# Design review: a minibinder against phosphatidylethanolamine-binding protein

The starting design was a helical minibinder of 93 residues, modelled against one face of phosphatidylethanolamine-binding protein.

Target sequence: MALRITSPDFSDGEVIPKKFTCDAQDVSPKLEWKGPPANTESFALIMDDPDAPGGTWVHWVLYDVPADGRELPEKLPSQEQLASGSRQGRNDFGKIGYGGPCPPPGKPHRYFFKLYALDTKLNLKPGVTKADLERTMKSHIVAQAELVGKYGR

Starting design: QSLEEILLEIVEEVVEKYGMEEFEKELKKKVKELFKKASKKERKIIKKFLKKTGYKASPKGLYGIYSNAKDAFEKKGNKKLAKIAKKLKKALI

Structure prediction before any mutation:
């Protein structure tokens, strides 16, 4: 079974509900996945927007998600260290954790939730960026999947 | 109208007219014109503003600068400049 990520709140390629955006509560959506390789020791997740006028905009960085994890609950706290053992990095808003879609008026943007199954825990210090995570995890990726949502204002 | 207000309005004009692709080039042109006519005292203010705003800053750096500017202007009660700063930071995302 191949690695696959989904959300109960929106289908791949469809609109992200306002609840998860700057137009409402701006909380993280629930995410679920299945089919990780047997040698998975942790997961990482990067949410970014390649359509932003300022260049690819990073909305969320997670790593050291436990190997037995199969979901992220809705409304994760904006903390570097989570009770689950997962850690969150710094997004391009300069904050720890999730920052929701907030595109300027116009064409909807695509928001990519990229999940990576890794053969190791990274044990990086809290507050890392997407660039730090990608550099460190590159040789450890054993599977990846993505979920795409759209949002326009 | 303070010189800082004029400079922020120039930044807004450049973003609106030229976008972020030509931001540094066009901002330099507009500021050079202002600098040419500026007094010695005003030139110091312009240099300080450019250093602090980091007009050579990446889009992500500019987001932080405009976000801080919005908060600072709100605290001072300057609603006009707070709105401009808010518009500029949102144009990046």
């Amino acid at each position: 079974m191949a690695l696959r990520i989904t959300s109960p709140d929106f289908s791949d390629g469809e609109v992200i509900p306002k609840k998860f955006t700057c137009d409402a509560q701006d909380v993280s959506p629930k995410l679920e996945w299945k089919g990780p390789p047997a040698n998975t020791e942790s997961f990482a997740l990067i949410m970014d927007d390649p359509d932003a006028p300022g260049g690819t905009w990073v909305h969320w960085v997670l790593y050291d998600v436990p190997a037995d994890g199969r979901e992220l609950p809705e409304k994760l706290p904006s903390q570097e260290q989570l009770a689950s053992g997962s850690r969150q990095g710094r997004n391009d808003f300069g904050k720890i954790g999730y920052g929701g879609p907030c595109p300027p008026p116009g064409k909807p943007h695509r928001y990519f939730f990229k999940l990576y199954a890794l053969d190791t825990k990274l044990n990086l210090k809290p507050g890392v960026t997407k660039a730090d995570l990608e550099r460190t995890m590159k040789s450890h990726i054993v599977a990846q999947a993505e979920l795409v949502g759209k949002y326009g204002r | 109208q303070s010189l800082e207000e004029i400079l922020l309005e120039i930044v807004e004009e450049v973003v609106e007219k030229y976008g972020m692709e030509e931001f540094e080039k066009e901002l330099k042109k507009k500021v050079k014109e202002l600098f040419k006519k500026a007094s010695k005292k005003e030139r110091k203010i312009i240099k300080k503003f450019l250093k602090k705003t980091g007009y050579k800053a990446s889009p992500k750096g500019l987001y932080g600068i405009y976000s801080n500017a919005k908060d600072a202007f709100e605290k001072k009660g300057n609603k006009k400049l707070a709105k401009i700063a808010k518009k500029l930071k949102k144009a990046l995302i």

The binder presented its fourth and fifth helices and its C-terminal residue to the target. From helix 4, Pro59 rested on target Gly54, and Tyr63 lay against target Trp57 and Phe93. Lys60 leaned on Trp57, formed a salt bridge with target Asp92 and hydrogen-bonded to the backbone of target Thr56.

From helix 5, binder Leu92 touched Trp57 and made a backbone hydrogen bond with Gly54, while Lys90 sat near the like charge of target Arg153. The binder ended in Ile93, set against target Trp57, Phe93 and Cys102.

All structures and binding effects here were computed, not measured, and reflect how a structure prediction model rated the interface. Each mutant was built on the best design so far, called the reference, and compared with it.

## Pro59Asn + Ala91Ile

The modelled interface deteriorated with this pair, and the mutant could not be placed reliably on the target. Binder Pro59 had covered target Gly54, while Ala91 had only grazed target Pro53. A polar asparagine may be a poor substitute for a ring lying against exposed backbone, and a branched isoleucine may fit less easily in helix 5. Either could explain the result, and the starting design remained the reference.

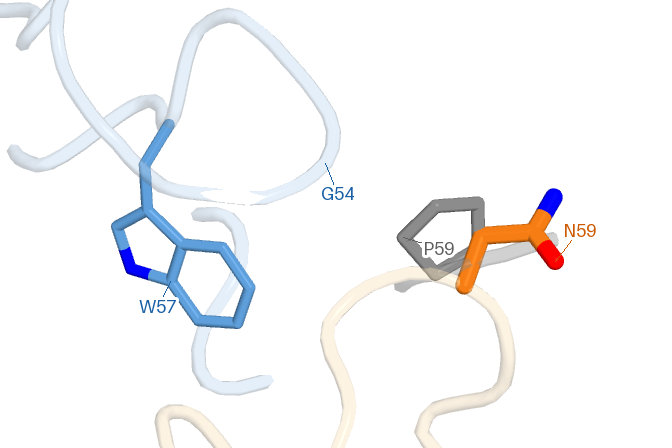
Pro59Asn near target Gly54 and Trp57, with the old side chain in gray, the new one in orange and target residues in blue. Here and below, any dashes link polar atoms that lie close in one sampled model; the text counts only contacts that most of the models share.

## Tyr63Ile + Lys90Trp

This mutant was less likely to bind, by the model, and had no dependable pose. Isoleucine removed the aromatic ring that binder Tyr63 had laid against target Trp57 and Phe93. Tryptophan took away the positive charge near target Arg153 but added considerable bulk. Any relief from charge repulsion could have been outweighed by that bulk or by the lost ring, and neither replacement was kept.

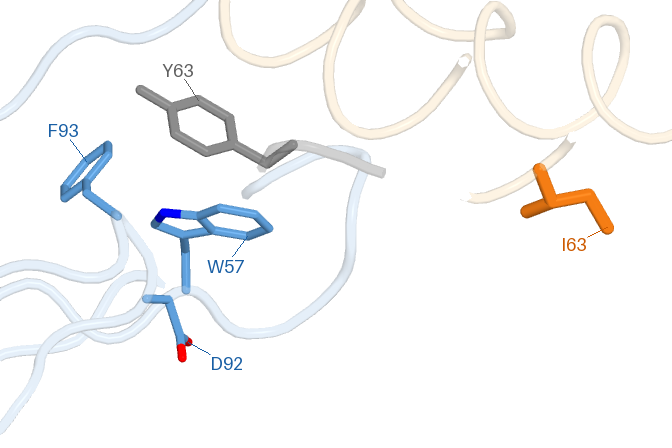
Tyr63Ile, overlaid on the reference pose, with target Trp57, Asp92 and Phe93.

## Lys60His + Ile93Arg

Together these replacements were predicted to be damaging, leaving the binder's position uncertain. Histidine is shorter than lysine and mostly neutral, so it probably could not reproduce the salt bridge to target Asp92. Arginine brought a charge to the nonpolar patch of target Trp57, Phe93 and Cys102, where binder Ile93 had sat. Their effects could not be separated here, and the reference was unchanged.

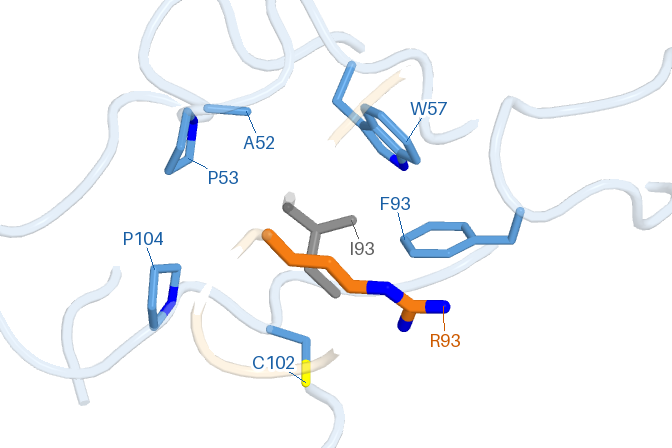
Ile93Arg, superposed on the reference pose, among target Ala52, Pro53, Trp57, Phe93, Cys102 and Pro104.

## Tyr66Leu + Lys90Ile

The modelled interface improved, and this mutant became the reference. Binder position 66, in helix 4, had no consistent contact with the target as either tyrosine or leucine. At position 90, the lysine near target Arg153 gave way to an isoleucine that settled against target Cys102 and Pro104. Elsewhere, Met20 and Phe23 of binder helix 2 came into contact with target Pro53.

Trading a repulsive charge for nonpolar packing was the most direct explanation, although an indirect contribution from Leu66 could not be excluded.

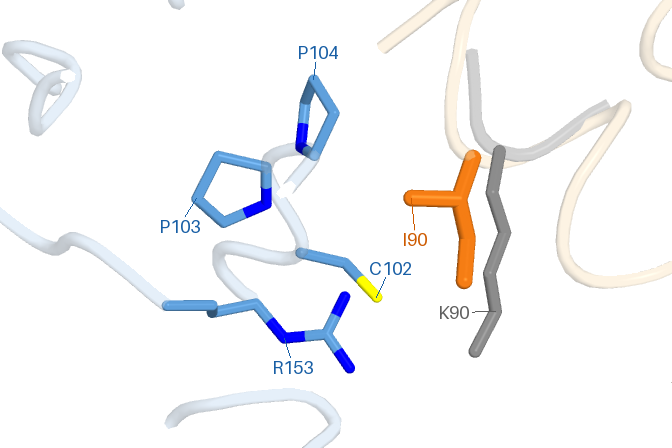
Lys90Ile beside target Cys102, Pro103, Pro104 and Arg153.

## Lys60Gln + Ala91Trp

By the score this mutant was far superior, and both replacements passed into the new reference. Binder Gln60 kept the lysine's packing on target Trp57 and Asp92, with a hydrogen bond to Asp92 in place of the salt bridge. Trp91 lay against target Pro104 and Pro105, whereas alanine had merely brushed Pro53 and Pro104.

Some contacts were given up: binder Ile90 left target Cys102, and binder Leu92 lost its backbone hydrogen bond to Gly54. A neutral amide can suit an acid bordered by aromatic surface, and indole rings often stack well on prolines, but the gain could not be assigned to either replacement alone.

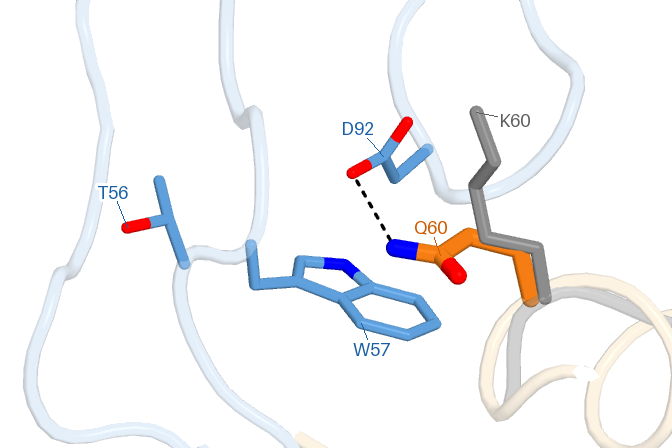
Lys60Gln with target Thr56, Trp57 and Asp92.

## Tyr63His + Leu92Asn

This pair was expected to hurt binding badly, and it was dropped. No trustworthy pose emerged. Histidine offered a smaller, more polar ring than binder Tyr63 had presented to target Trp57 and Phe93. Asparagine replaced a leucine that by now only skimmed target Ala52, Pro53 and Trp57. Both made a largely nonpolar contact surface more polar, which may have been the cause.

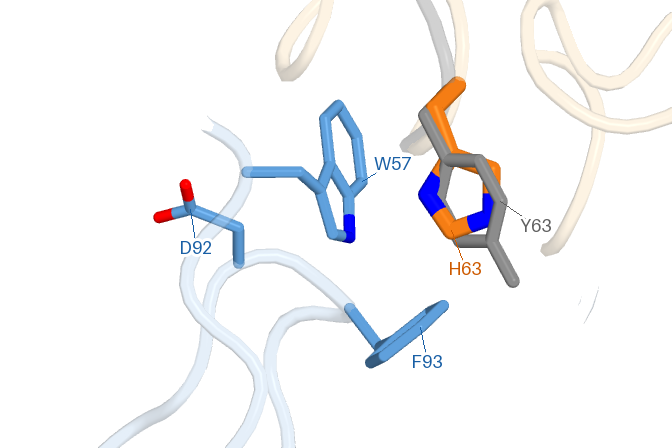
Tyr63His, laid onto the reference pose, with target Trp57, Asp92 and Phe93.

## Ile90Lys

Restoring the original lysine made the design much less likely to bind, by the model, so Ile90 stayed. The isoleucine had rested on target Pro104, and without it the binder had no well-defined placement. Lysine presumably gave up that packing and brought positive charge back toward target Arg153. As a single replacement, it supported the idea that position 90 had contributed to the earlier gain from Tyr66Leu + Lys90Ile.

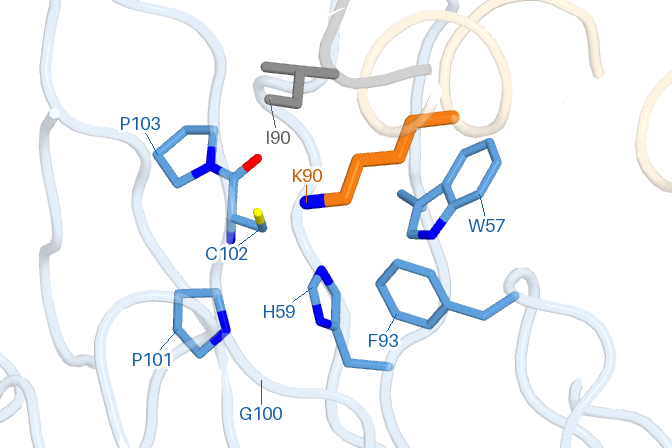
Ile90Lys, overlaid on the reference pose, with target residues including Trp57, Phe93, Cys102 and Pro103.

## Leu92His

The modelled interface deteriorated sharply, and the replacement was discarded. Binder Leu92 had made only glancing contact with target Ala52, Pro53 and Trp57, yet the histidine mutant could not be positioned with any certainty. Such light contacts did not explain so large an effect. Leucine may have helped seat the end of helix 5, and with it the neighbouring Ile93, in a way that a polar ring could not.

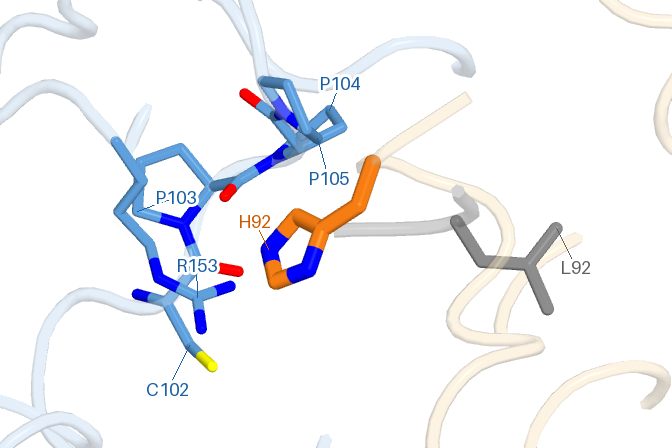
Leu92His, superposed on the reference pose, with target Cys102, Pro103, Pro104, Pro105 and Arg153.

## Trp91Met

Methionine was predicted to be advantageous, and it was carried forward into the reference. Binder Trp91 had packed against target Pro104 and Pro105, whereas Met91 only grazed target Pro53, so the contacts did not account for the improvement. A slimmer, more flexible side chain may have let the rest of the binder settle better.

The tryptophan's proline contacts were evidently dispensable. That made Gln60 a plausible source of the earlier large gain, without proving it.

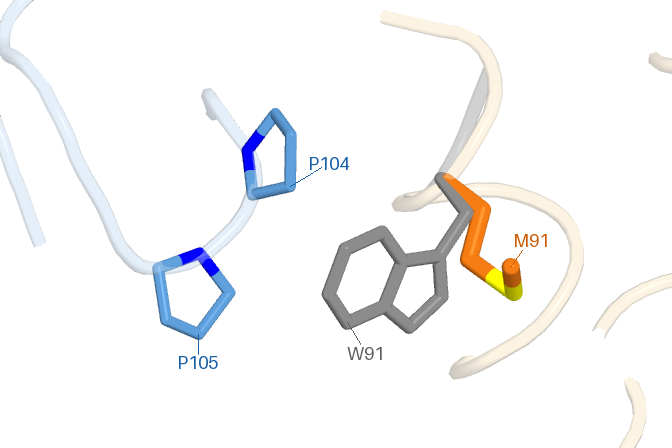
Trp91Met next to target Pro104 and Pro105.

## Tyr63Arg + Met91Tyr

This mutant was far inferior by the score and lacked a reliable pose, so the reference stood. Arginine put a flexible, charged side chain where binder Tyr63 had met target Trp57 and Phe93. Although arginine can stack on aromatic rings, it may have covered this patch less well. Tyrosine also returned a bulky ring to binder position 91, where methionine had hardly reached target Pro53, and may have shared in the loss.

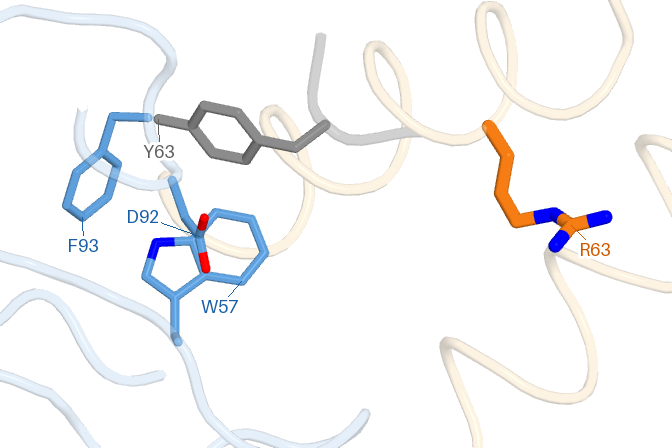
Tyr63Arg, laid onto the reference pose, with target Trp57, Asp92 and Phe93.

## Tyr63Trp

Enlarging the ring was predicted to be severely damaging, and tyrosine was retained. The model no longer settled on a placement for the binder. Since tryptophan is also aromatic, that property alone was evidently not enough against target Trp57 and Phe93. The size and shape of tyrosine, or possibly its hydroxyl, seemed to matter. This reading also fitted the paired mutants with isoleucine, histidine or arginine at binder position 63.

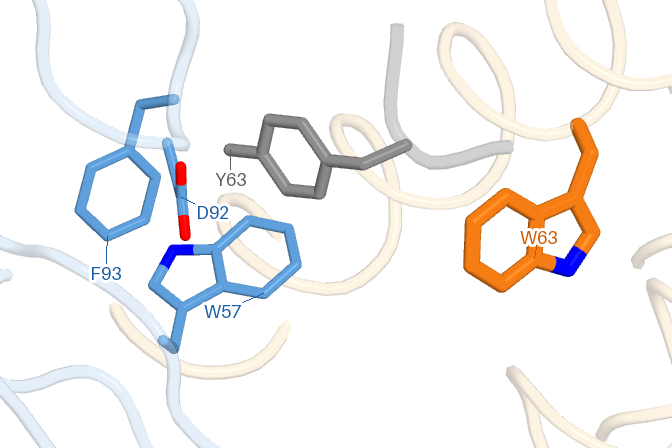
Tyr63Trp, overlaid on the reference pose, with target Trp57, Asp92 and Phe93.

## Phe23Met + Ile90Leu

The modelled interface deteriorated greatly, and neither replacement was adopted. The binder still had a pose, but its packing had loosened at both positions. Phe23 had lain on target Pro53, while Met23 made no lasting contact. Ile90 had sat against target Pro104, while Leu90 only brushed Cys102 and Pro104.

Both replacements were nonpolar, which suggested that shape mattered as well as hydrophobicity. How much each contributed remained unknown.

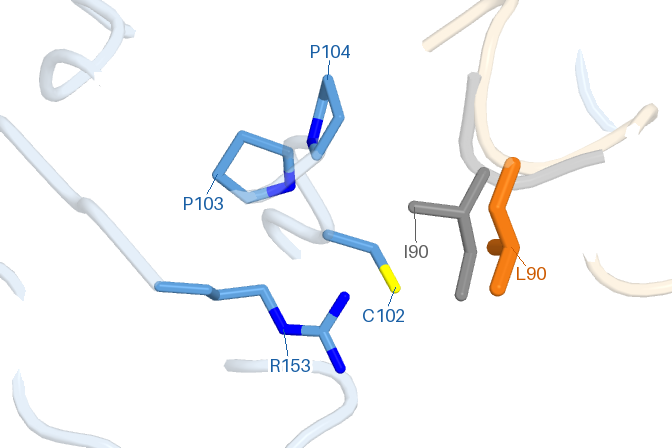
Ile90Leu near target Cys102, Pro103, Pro104 and Arg153.

## Met20Gln + Ile93Ala

These replacements were expected to hurt considerably and were set aside, with no convincing pose to inspect. Binder Met20 had covered target Pro53 and Gly54, and glutamine offered a similar length with a polar tip. Alanine removed most of the side chain with which binder Ile93 had reached target Trp57, Phe93 and Cys102. Nonpolar contact was probably lost in both places, though the pair did not reveal which mattered more.

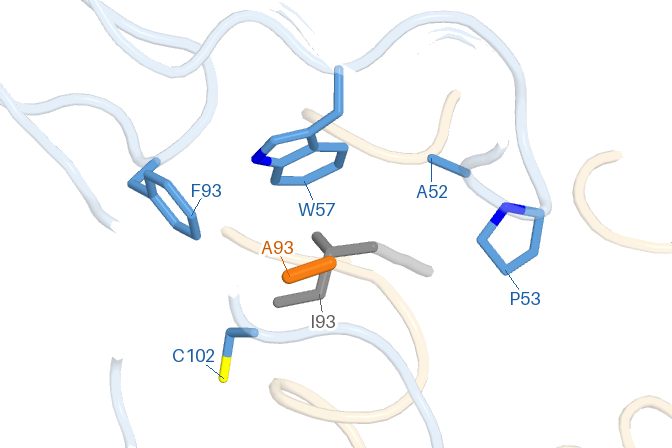
Ile93Ala with target Ala52, Pro53, Trp57, Phe93 and Cys102.

## Pro59Ile + Leu92Val

By the model, this mutant was far less likely to bind, and the reference was kept. Its placement on the target was unresolved. Isoleucine replaced the compact binder proline on target Gly54, and valine shortened the leucine lying lightly against target Ala52, Pro53 and Trp57. Both new side chains branch close to the backbone and could have altered how the helices sat. As with Pro59Asn, the proline's own contribution was not isolated.

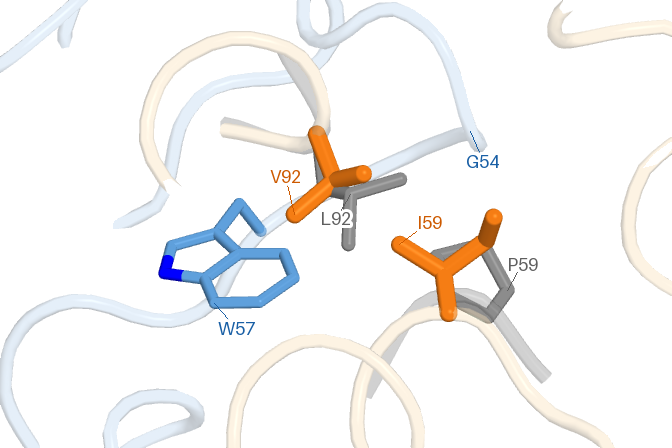
Pro59Ile + Leu92Val near target Gly54 and Trp57.

## Tyr63Ala + Leu92Trp

The score rated this pair far inferior, and it went no further. Alanine stripped away the binder ring that had met target Trp57 and Phe93, while tryptophan added bulk at binder position 92, beside target Ala52, Pro53 and Trp57. The binder had no credible pose, so nothing suggested that a ring on helix 5 could make up for the one removed from helix 4.

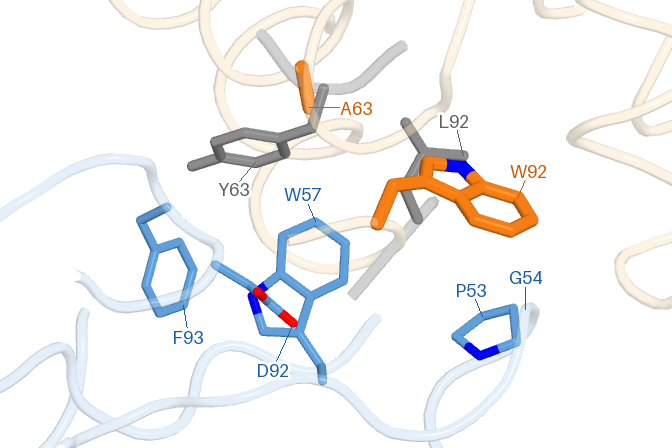
Tyr63Ala + Leu92Trp, superposed on the reference pose, with target Pro53, Gly54, Trp57, Asp92 and Phe93.

## Ile93Arg

On its own, this replacement was predicted to be highly damaging, and isoleucine was kept. Binder Ile93 had nestled against target Trp57, Phe93 and Cys102, and the arginine mutant could not be located reliably. A long, charged side chain probably suited that nonpolar patch poorly. Arginine might therefore have been enough to explain the earlier result for Lys60His + Ile93Arg, although that mutant had a different background.

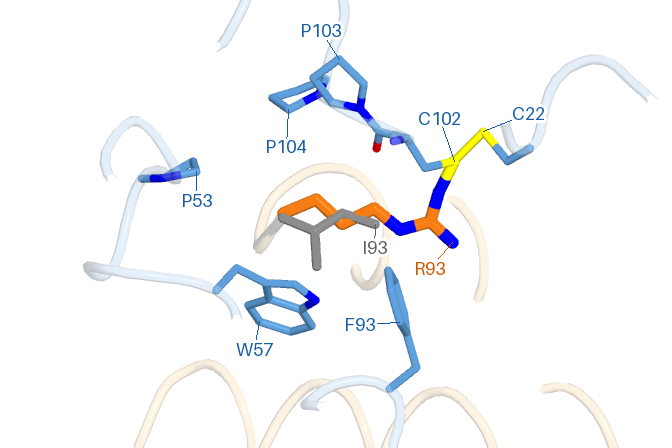
Ile93Arg among target Cys22, Pro53, Trp57, Phe93, Cys102, Pro103 and Pro104.

## Gln60Met

Methionine was expected to hurt binding substantially, and the reference again stood. Binder Gln60 had both rested on target Trp57 and hydrogen-bonded to target Asp92. Methionine has a similar reach but cannot donate that hydrogen bond, and the mutant had no dependable pose. Lysine and glutamine had each given Asp92 a polar partner, so this position appeared to need a donor with enough length to reach it.

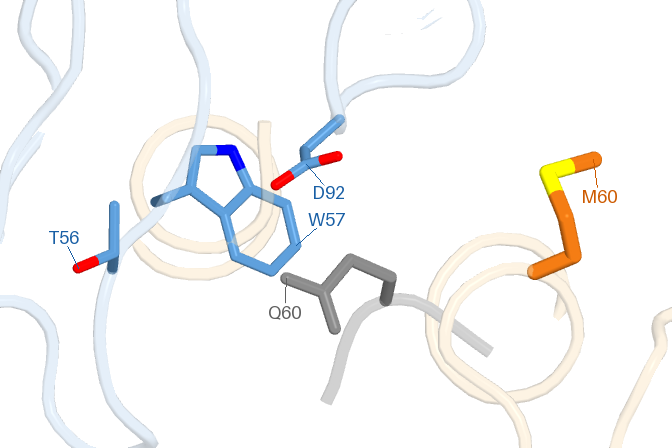
Gln60Met, laid onto the reference pose, with target Thr56, Trp57 and Asp92.

## The final design

The best design overall was the Trp91Met mutant, which differed from the start by Lys60Gln + Tyr66Leu + Lys90Ile + Ala91Met. It was far superior to the starting design by the score, and its interface was predicted with confidence.

Final design: QSLEEILLEIVEEVVEKYGMEEFEKELKKKVKELFKKASKKERKIIKKFLKKTGYKASPQGLYGILSNAKDAFEKKGNKKLAKIAKKLKIMLI

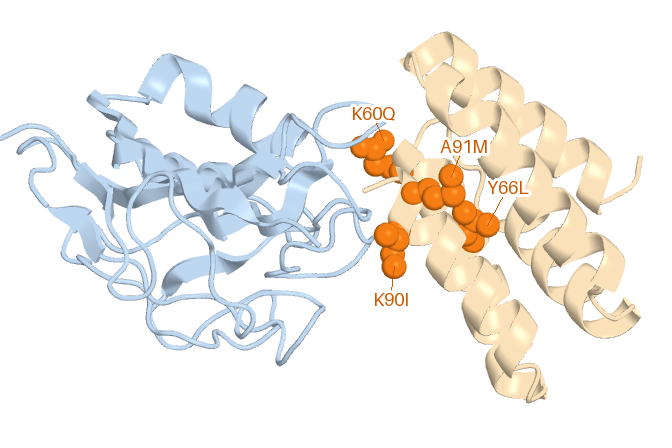
The final complex, with the target in pale blue, the binder in pale orange and the side chains that differ from the start as orange spheres.

## What this target wants from a binder

The predictions favored close nonpolar packing around target Trp57 and Phe93, supplied by binder Tyr63 and Ile93, with the isoleucine also reaching Cys102. Alongside them, they favored a hydrogen-bond donor at binder position 60, where glutamine lay on Trp57 and engaged target Asp92. On the neighbouring loop, they favored Ile90 against target Pro104.

Target Pro53 and Gly54 were covered by binder Tyr18, Met20, Phe23 and Pro59. The evidence for keeping these was weaker, since Tyr18 was never replaced and the others changed only in pairs. Leu92 was worth preserving despite its light contacts, methionine was preferred to tryptophan at position 91, and Leu66 had no demonstrated role.

The replacements the model most clearly argued against were lysine at binder position 90, arginine at 93, tryptophan at 63, histidine at 92 and methionine at 60. Overall, it favored well-fitting nonpolar side chains over extra bulk, a polar partner for target Asp92, and no positive charge facing target Arg153.